# Designing a minibinder against a phage tail assembly chaperone

The target is the phage tail assembly chaperone from Vallitalea guaymasensis.

Target sequence: MENKSILDILLETDINKISELSKTTVEINRLSKVLGEKLILDIRALTSQELEIIEGDNIYEKYIIKAVTIEGKKLTDPILLNKFNIKDPLKIVNKLFNAGEIFNLYKKISSLSGFDEESVKEIKN

Starting binder: SEKRKELEKRAVRLYRNYLSMAKLAEKAYEKVKKAKKEGKPKEEADATYDYNMFVRIKSFYESAYEEILEELQ

Computed backbone of the complex, before any changes:
């Protein structure tokens, strides 16, 4: 049985698998303690189009709003906004998370989106 | 035209994002210098990682902005 080239494998691979966004889960320790149960966030990468749409003000919060879900619900889900009496959906991020948490979430989303050194490595001789 | 107005709006947005990333990179670089001066290698490494990430995001926005400028010529 002949080995397939990497190009042959690429051509045979479903485009939906190739375009699937990287995902991970993280725990917010502070909130887990407050709630008495683990608070797990689902985090996904952002597309280039999403990155281009995000405007400069509150960029951390905008990354988080786009990338983060809890059990399939966005942070801007009306259930959450109504609980915290929030009219501006962007404010939910600062209601839930402190500055350090926001910064670390933003960095994790950026890393998933390919902006860390591990995403592309030069192969030396 | 409608296409030109769209391109101009994208250019403004991309440039603002570029400036935001440049500011974050500068802040991370100041942390690198501080950690190095204070002999804190773990903090230096962490800040260097942040700096490099912000520079890459900055470059993404810069390149996208430059492409729009070429299209507007």
């Amino acid at each position: 049985m002949e080995n397939k080239s990497i190009l042959d494998i690429l051509l045979e691979t479903d485009i939906n698998k190739i375009s699937e966004l990287s995902k991970t889960t993280v725990e917010i320790n502070r909130l887990s303690k407050v709630l008495g149960e683990k608070l797990i966030l689902d985090i996904r990468a952002l597309t280039s189009q999403e990155l281009e749409i995000i405007e400069g003000d509150n960029i951390y919060e905008k990354y988080i709003i786009k990338a983060v879900t809890i059990e399939g619900k966005k942070l801007t889900d009306p259930i959450l906004l109504n609980k915290f009496n929030i009219k501006d959906p962007l404010k939910i991020v600062n209601k839930l998370f402190n500055a350090g948490e926001i910064f670390n979430l933003y960095k994790k989303i950026s890393s998933l989106s390919g902006f860390d050194e591990e995403s592309v490595k030069e192969i030396k001789n | 035209s409608e296409k030109r107005k769209e391109l101009e709006k994208r250019a403004v947005r991309l440039y603002r994002n570029y400036l935001s990333m440049a500011k974050l990179a500068e802040k991370a670089y100041e942390k690198v210098k501080k950690a190095k001066k204070e002999g804190k290698p773990k903090e230096e490494a962490d800040a260097t990682y942040d700096y490099n990430m912000f520079v890459r995001i900055k470059s993404f926005y810069e390149s996208a902005y430059e492409e729009i400028l070429e299209e507007l010529q």

All structures and binding effects described here are computed predictions, not measurements.

## Mutant 1: p.Arg13Glu/p.Phe60Ala

Binder Arg13, in helix 1, hydrogen-bonds to the target's Glu52 backbone and touches Ile53 and Glu55. Binder Phe60, in helix 2, rests against target Ser48, Leu51, Glu52 and Phe115. Where does this mutant's predicted binding land relative to the incumbent, initially the starting binder?

Result: Far below it, with no reliable bound model. Charge repulsion and lost aromatic packing are both plausible causes, inseparable here.

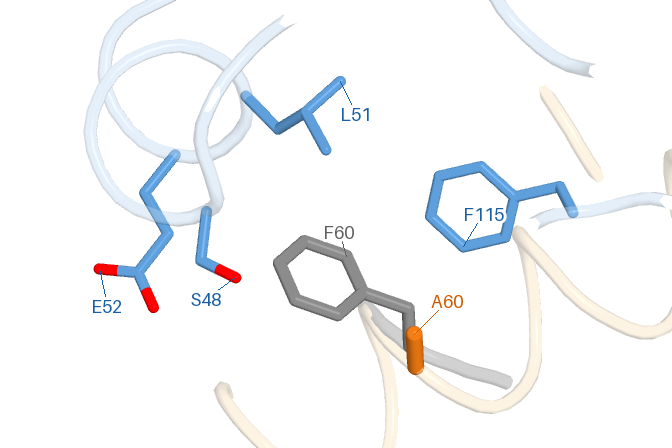
p.Phe60Ala overlaid on the earlier pose, with the old side chain gray, the new one orange, and target Ser48, Leu51, Glu52 and Phe115 blue. In every panel, a dashed line is a polar contact in that particular model; the text follows the consensus of the predictions, so the two can differ.

## Mutant 2: p.Met53Pro

Binder Met53, in helix 2, contacts target Lys107, Ser110, Ser111, Phe115 and Asp116. Does proline impair predicted binding?

Result: Yes, it is impaired, and the binder's placement becomes uncertain. Proline probably distorts the helix while removing a long packing side chain.

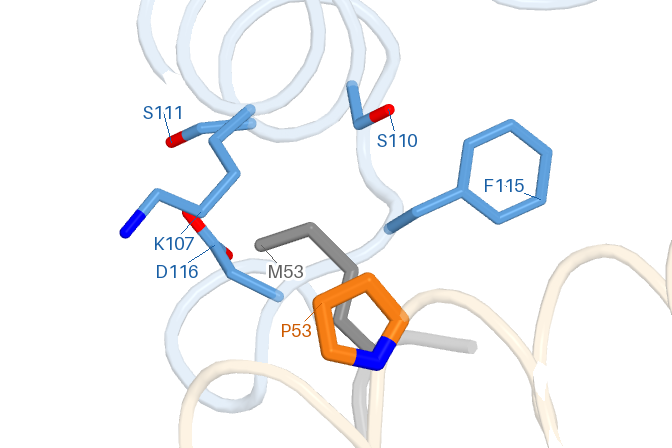
p.Met53Pro with target Lys107, Ser110, Ser111 and Phe115.

## Mutant 3: p.Arg56Lys

Binder Arg56, in helix 2, lies against target Phe115 and Glu117. Does lysine make this a weaker binder in the predictions?

Result: No, binding is about unchanged, and the incumbent stays. Lys56 still touches target Phe115 and hydrogen-bonds to the Asp116 backbone, while binder Asn52 bonds to target Glu117. Another long, positive side chain apparently serves similarly.

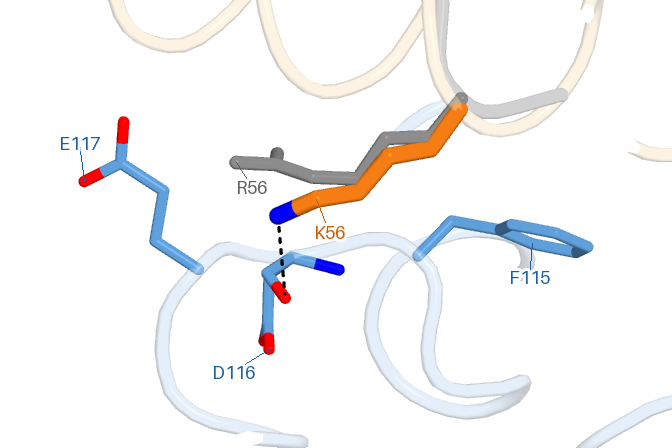
p.Arg56Lys with target Phe115, Asp116 and Glu117.

## Mutant 4: p.Arg13His/p.Leu14Met

Binder Arg13 contacts target Glu52, Ile53 and Glu55, and binder Leu14 also touches that Glu52. For predicted binding, is this mutant an upgrade or a downgrade?

Result: Neither; a sideways move, which is not kept. His13 retains only target Glu55, while Met14 still meets target Glu52. Binder Phe54 gains contact with target Lys107, possibly offsetting the lost backbone hydrogen bond.

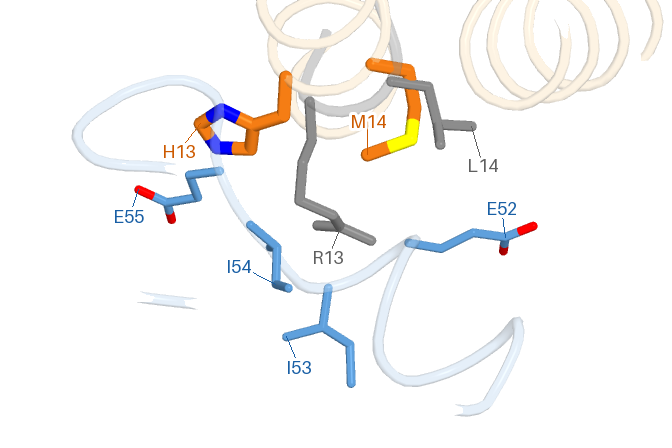
p.Arg13His/p.Leu14Met with target Glu52, Ile53 and Glu55.

## Mutant 5: p.Ile57Met

Binder Ile57, in helix 2, touches target Phe115. Where does methionine put predicted binding relative to the incumbent?

Result: Above it, making this the new incumbent. Met57 reaches target Tyr63 and Ser110 as well as Phe115. Binder Tyr49 gains a hydrogen bond to target Ser111, though binder Met21 leaves target Ile59. The longer, unbranched chain probably fills this space better.

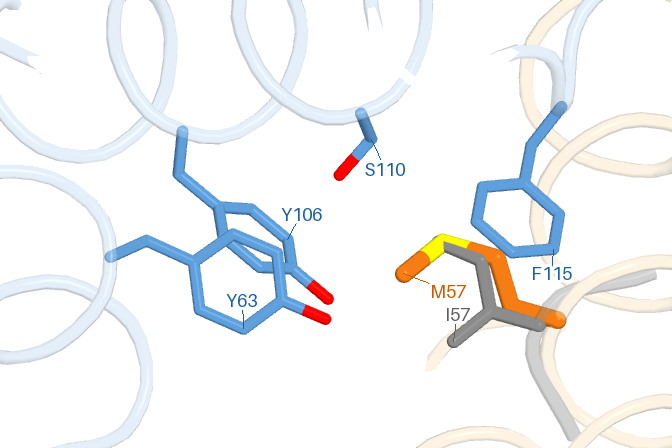
p.Ile57Met with target Tyr63, Ser110 and Phe115.

## Mutant 6: p.Tyr61Gln

Binder Tyr61, in helix 2, leans on target Leu51 and hydrogen-bonds to its backbone and to target Tyr63. Does glutamine impair modelled binding?

Result: Yes, severely, and no dependable complex emerges. Glutamine can form hydrogen bonds, but probably lacks the reach and packing surface of tyrosine's rigid ring.

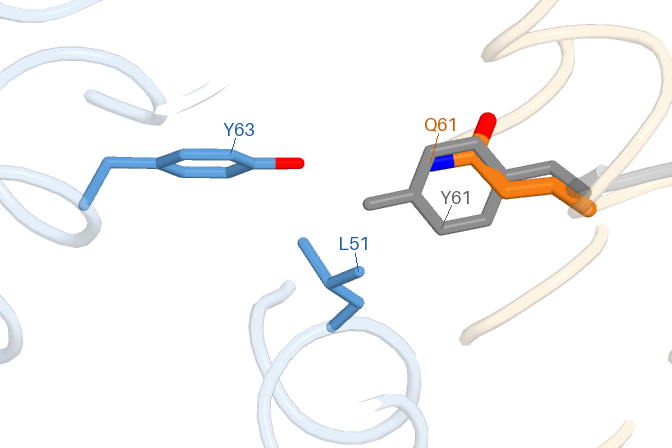
p.Tyr61Gln with target Leu51 and Tyr63.

## Mutant 7: p.Met53Ile

Binder Met53 now spans target Lys107, Ser110, Ser111 and Phe115. Is isoleucine expected to make this a weaker binder?

Result: Yes, weaker. The isoleucine meets only target Phe115 and Asp116, and binder Leu24 loses contact with target Tyr106. Hydrophobicity alone seems insufficient: a shorter, branched chain does not span the same patch.

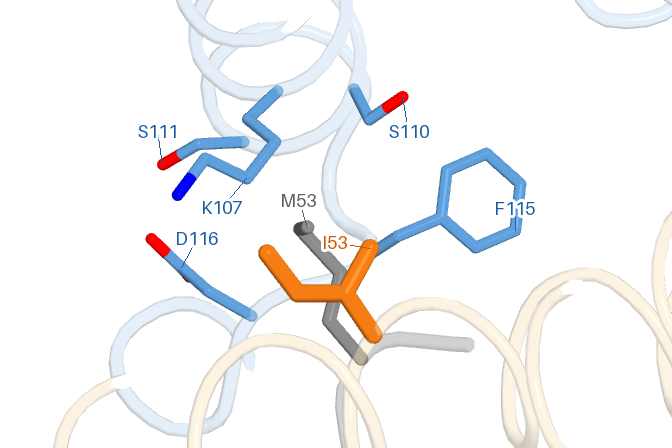
p.Met53Ile with target Lys107, Ser110, Phe115 and Asp116.

## Mutant 8: p.Phe60Leu

Binder Phe60 sits among target Ser48, Leu51, Glu52 and Phe115. For computed binding, is leucine an upgrade or a downgrade?

Result: A large downgrade, leaving no trustworthy bound arrangement. Leucine is also hydrophobic, which suggests that this site needs the size or flat face of an aromatic ring.

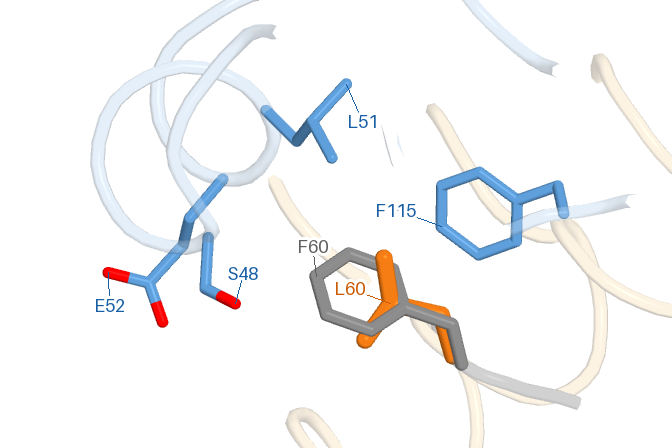
p.Phe60Leu with target Ser48, Leu51, Glu52 and Phe115.

## Mutant 9: p.Arg13Gln

Binder Arg13 bonds to the target's Glu52 backbone and lies along Ile53 and Glu55. Where does the glutamine mutant's predicted binding land relative to the incumbent?

Result: Below it. Gln13 keeps only target Glu55, although binder Ala64 now touches target Glu52. Losing reach and positive charge beside acidic residues may matter. However, histidine sheds the same contacts without penalty alongside p.Leu14Met, so contacts do not fully explain this.

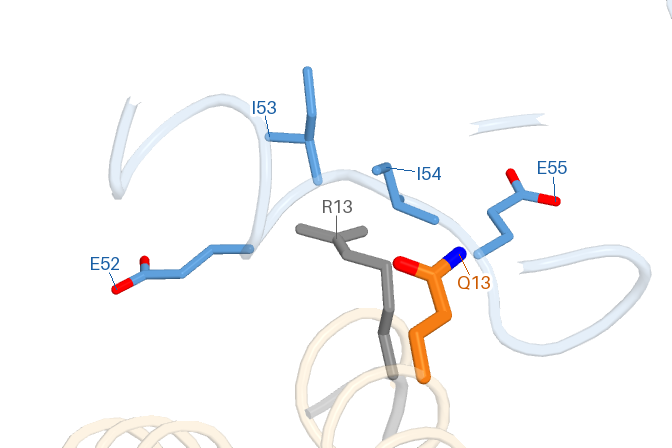
p.Arg13Gln with target Glu52, Ile53 and Glu55.

## Mutant 10: p.Arg56Ile/p.Tyr61His

Binder Arg56 touches target Phe115 and Glu117 and hydrogen-bonds to the former's backbone; binder Tyr61 links target Leu51 and Tyr63. Do these mutations impair predicted binding?

Result: Yes, greatly, and the binder cannot be placed reliably. Both replacements are shorter and may miss the original hydrogen-bond partners, but neither can be blamed individually.

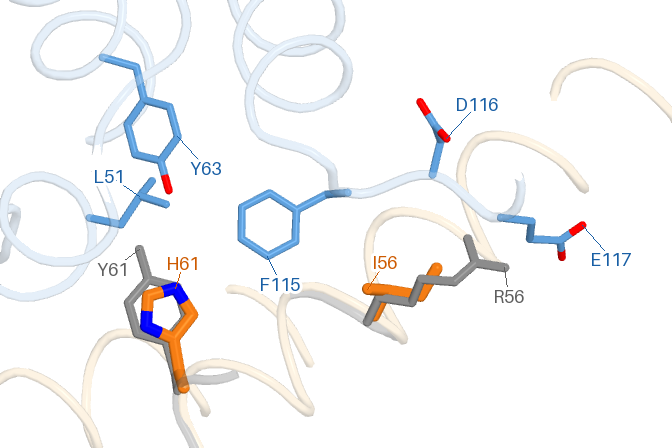
p.Arg56Ile/p.Tyr61His with target Leu51, Tyr63, Phe115 and Glu117.

## Mutant 11: p.Lys23Arg/p.Phe60Trp

Binder Lys23, in helix 1, has no consistent target partner, while Phe60 contacts target Ser48, Leu51, Glu52 and Phe115. Is this pair predicted to make a weaker binder?

Result: No, a stronger one, and both mutations are kept. Trp60 has the same partners, and Arg23 still has no lasting contact. The larger ring may cover the patch more fully, though neither mutation is tested alone.

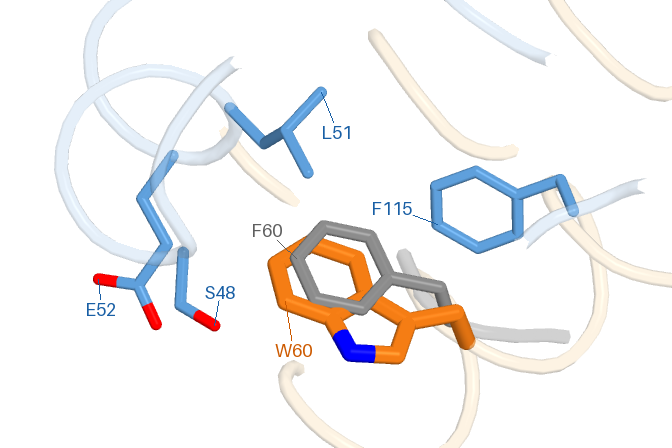
p.Phe60Trp with target Ser48, Leu51, Glu52 and Phe115.

## Mutant 12: p.Arg10Asn

Binder Arg10, in helix 1, forms a salt bridge with target Glu52. For predicted binding, is asparagine an upgrade or a downgrade?

Result: A steep downgrade, with the complex's geometry left uncertain. Short, neutral asparagine cannot form a salt bridge, suggesting that this charge pair anchors the helix.

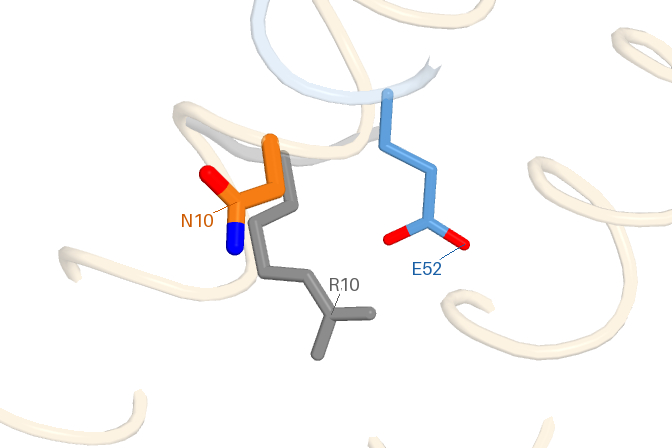
p.Arg10Asn with target Glu52.

## Mutant 13: p.Met21Arg

Binder Met21, in helix 1, only grazes target Tyr106. Where does arginine put modelled binding relative to the incumbent?

Result: Above it, and the mutation is carried forward. Arg21 hydrogen-bonds to target Tyr63 and Tyr106. Its long chain and polar tip probably suit the tyrosine hydroxyls better than methionine does.

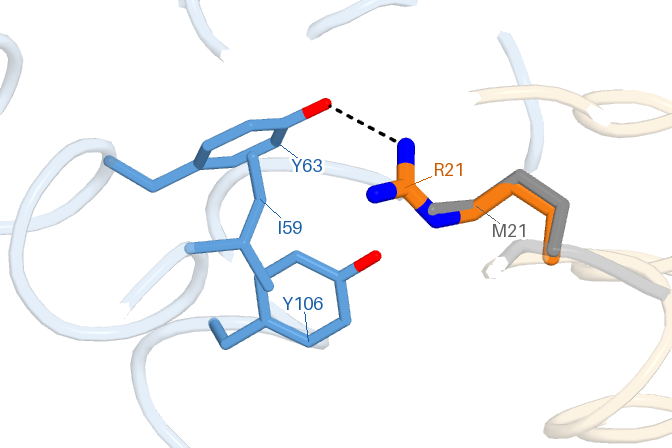
p.Met21Arg with target Ile59, Tyr63 and Tyr106.

## Mutant 14: p.Phe54Trp

Binder Phe54, in helix 2, nestles against target Phe103, Tyr106 and Lys107. Does tryptophan impair computed binding?

Result: Yes, it is impaired. Trp54 touches the same residues, so the contacts offer no explanation. The bigger ring may fit awkwardly where phenylalanine already suffices.

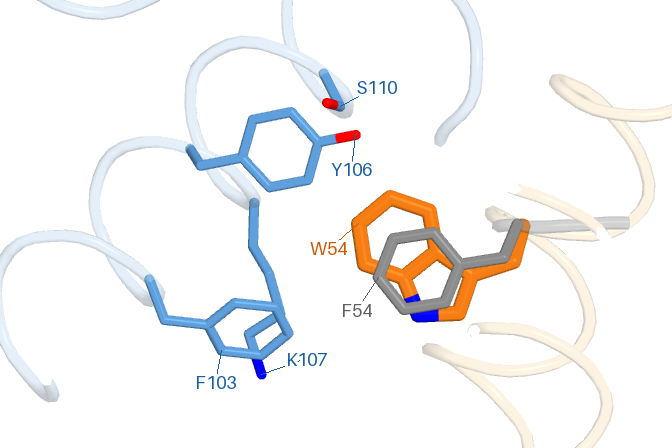
p.Phe54Trp with target Phe103, Tyr106 and Lys107.

## Mutant 15: p.Met53Thr

Binder Met53 still contacts target Lys107, Ser110, Ser111 and Phe115. Is threonine predicted to make this a weaker binder?

Result: Yes, much weaker. Thr53 reaches only target Phe115. Together with proline and isoleucine, this points to a need for methionine's length and flexibility.

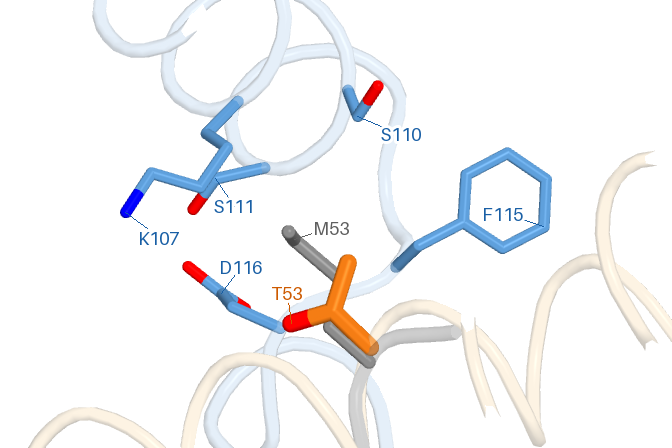
p.Met53Thr with target Lys107, Ser110, Ser111 and Phe115.

## Mutant 16: p.Asn17Ala/p.Arg56Tyr

Binder Asn17, in helix 1, hydrogen-bonds to the target's Ile54 backbone. Binder Arg56 bonds to the target's Phe115 backbone and touches Glu117. For expected binding, is this pair an upgrade or a downgrade?

Result: A major downgrade, without a convincing bound structure. Alanine's side chain cannot hydrogen-bond, and tyrosine removes a positive charge near acidic target residues. Either or both could be responsible.

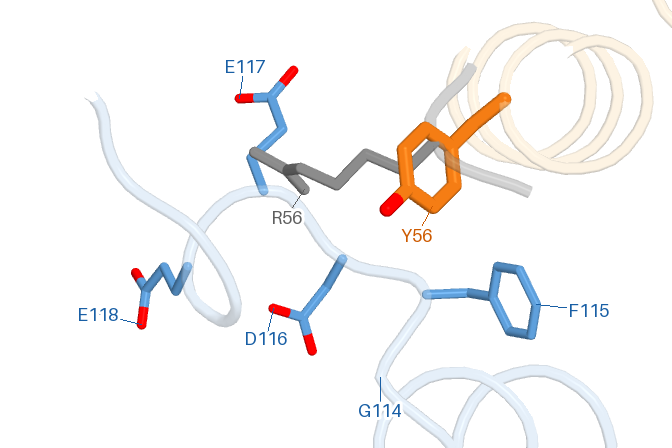
p.Arg56Tyr with target Phe115, Asp116, Glu117 and Glu118.

## Mutant 17: p.Ser20Phe

Binder Ser20, in helix 1, makes no persistent contact with the target. Where does the phenylalanine mutant's predicted binding land relative to the incumbent?

Result: Above it, and it becomes the incumbent. Phe20 settles against target Ile59 and Tyr60, probably burying hydrophobic surface that the small serine leaves uncovered.

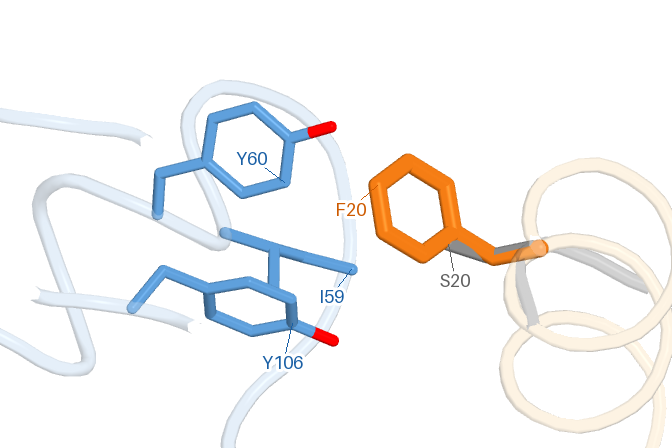
p.Ser20Phe with target Ile59, Tyr60 and Tyr106.

## Mutant 18: p.Met57Ala

Binder Met57 now rests on target Ser110 and Phe115. Does alanine impair predicted binding?

Result: Yes, it is impaired. Ala57 touches only target Phe115, and binder Arg56 loses its hydrogen bond to that residue's backbone, although binder Leu24 picks up target Tyr60. The methyl side chain likely leaves a gap.

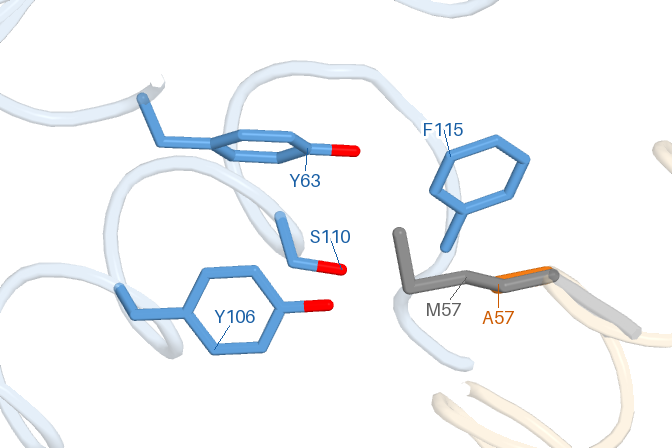
p.Met57Ala with target Tyr63, Ser110 and Phe115.

## The final design

The best design is mutant 17, carrying p.Ser20Phe/p.Met21Arg/p.Lys23Arg/p.Ile57Met/p.Phe60Trp. It is predicted to bind far better than the starting binder, with a confidently modelled interface.

Final binder: SEKRKELEKRAVRLYRNYLFRARLAEKAYEKVKKAKKEGKPKEEADATYDYNMFVRMKSWYESAYEEILEELQ

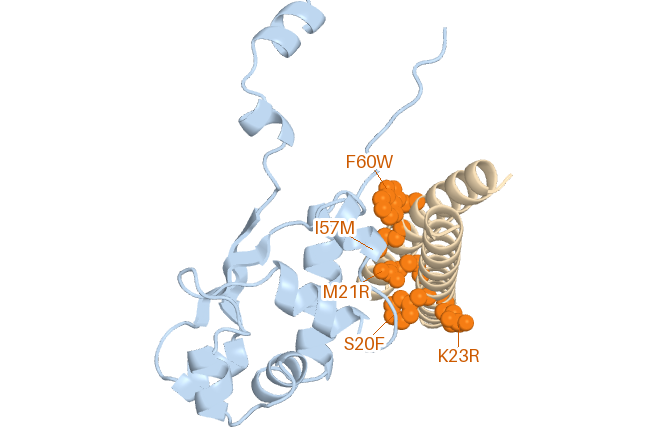
The final complex, with the target pale blue, the binder pale orange and the mutated side chains as orange spheres.

## What this target wants

On binder helix 2, the predictions favor long, flexible methionines at 53 and 57 against target Ser110 and Phe115, and a large aromatic at 60 against target Leu51 and Phe115. They also favor phenylalanine at binder position 54, a long positive side chain at 56, and tyrosine at 61 to bond with target Leu51 and Tyr63.

On helix 1, they favor arginines at 10 and 13 near target Glu52, phenylalanine at 20 over target Ile59 and Tyr60, and arginine at 21 for target Tyr63 and Tyr106. Binder Asn17 supplies a backbone contact whose value is not tested alone.

The predictions argue against removing the binder's Arg10 salt bridge, shortening its methionines at 53 or 57, placing proline at 53, dropping the ring at 60 or 61, or enlarging the ring at 54.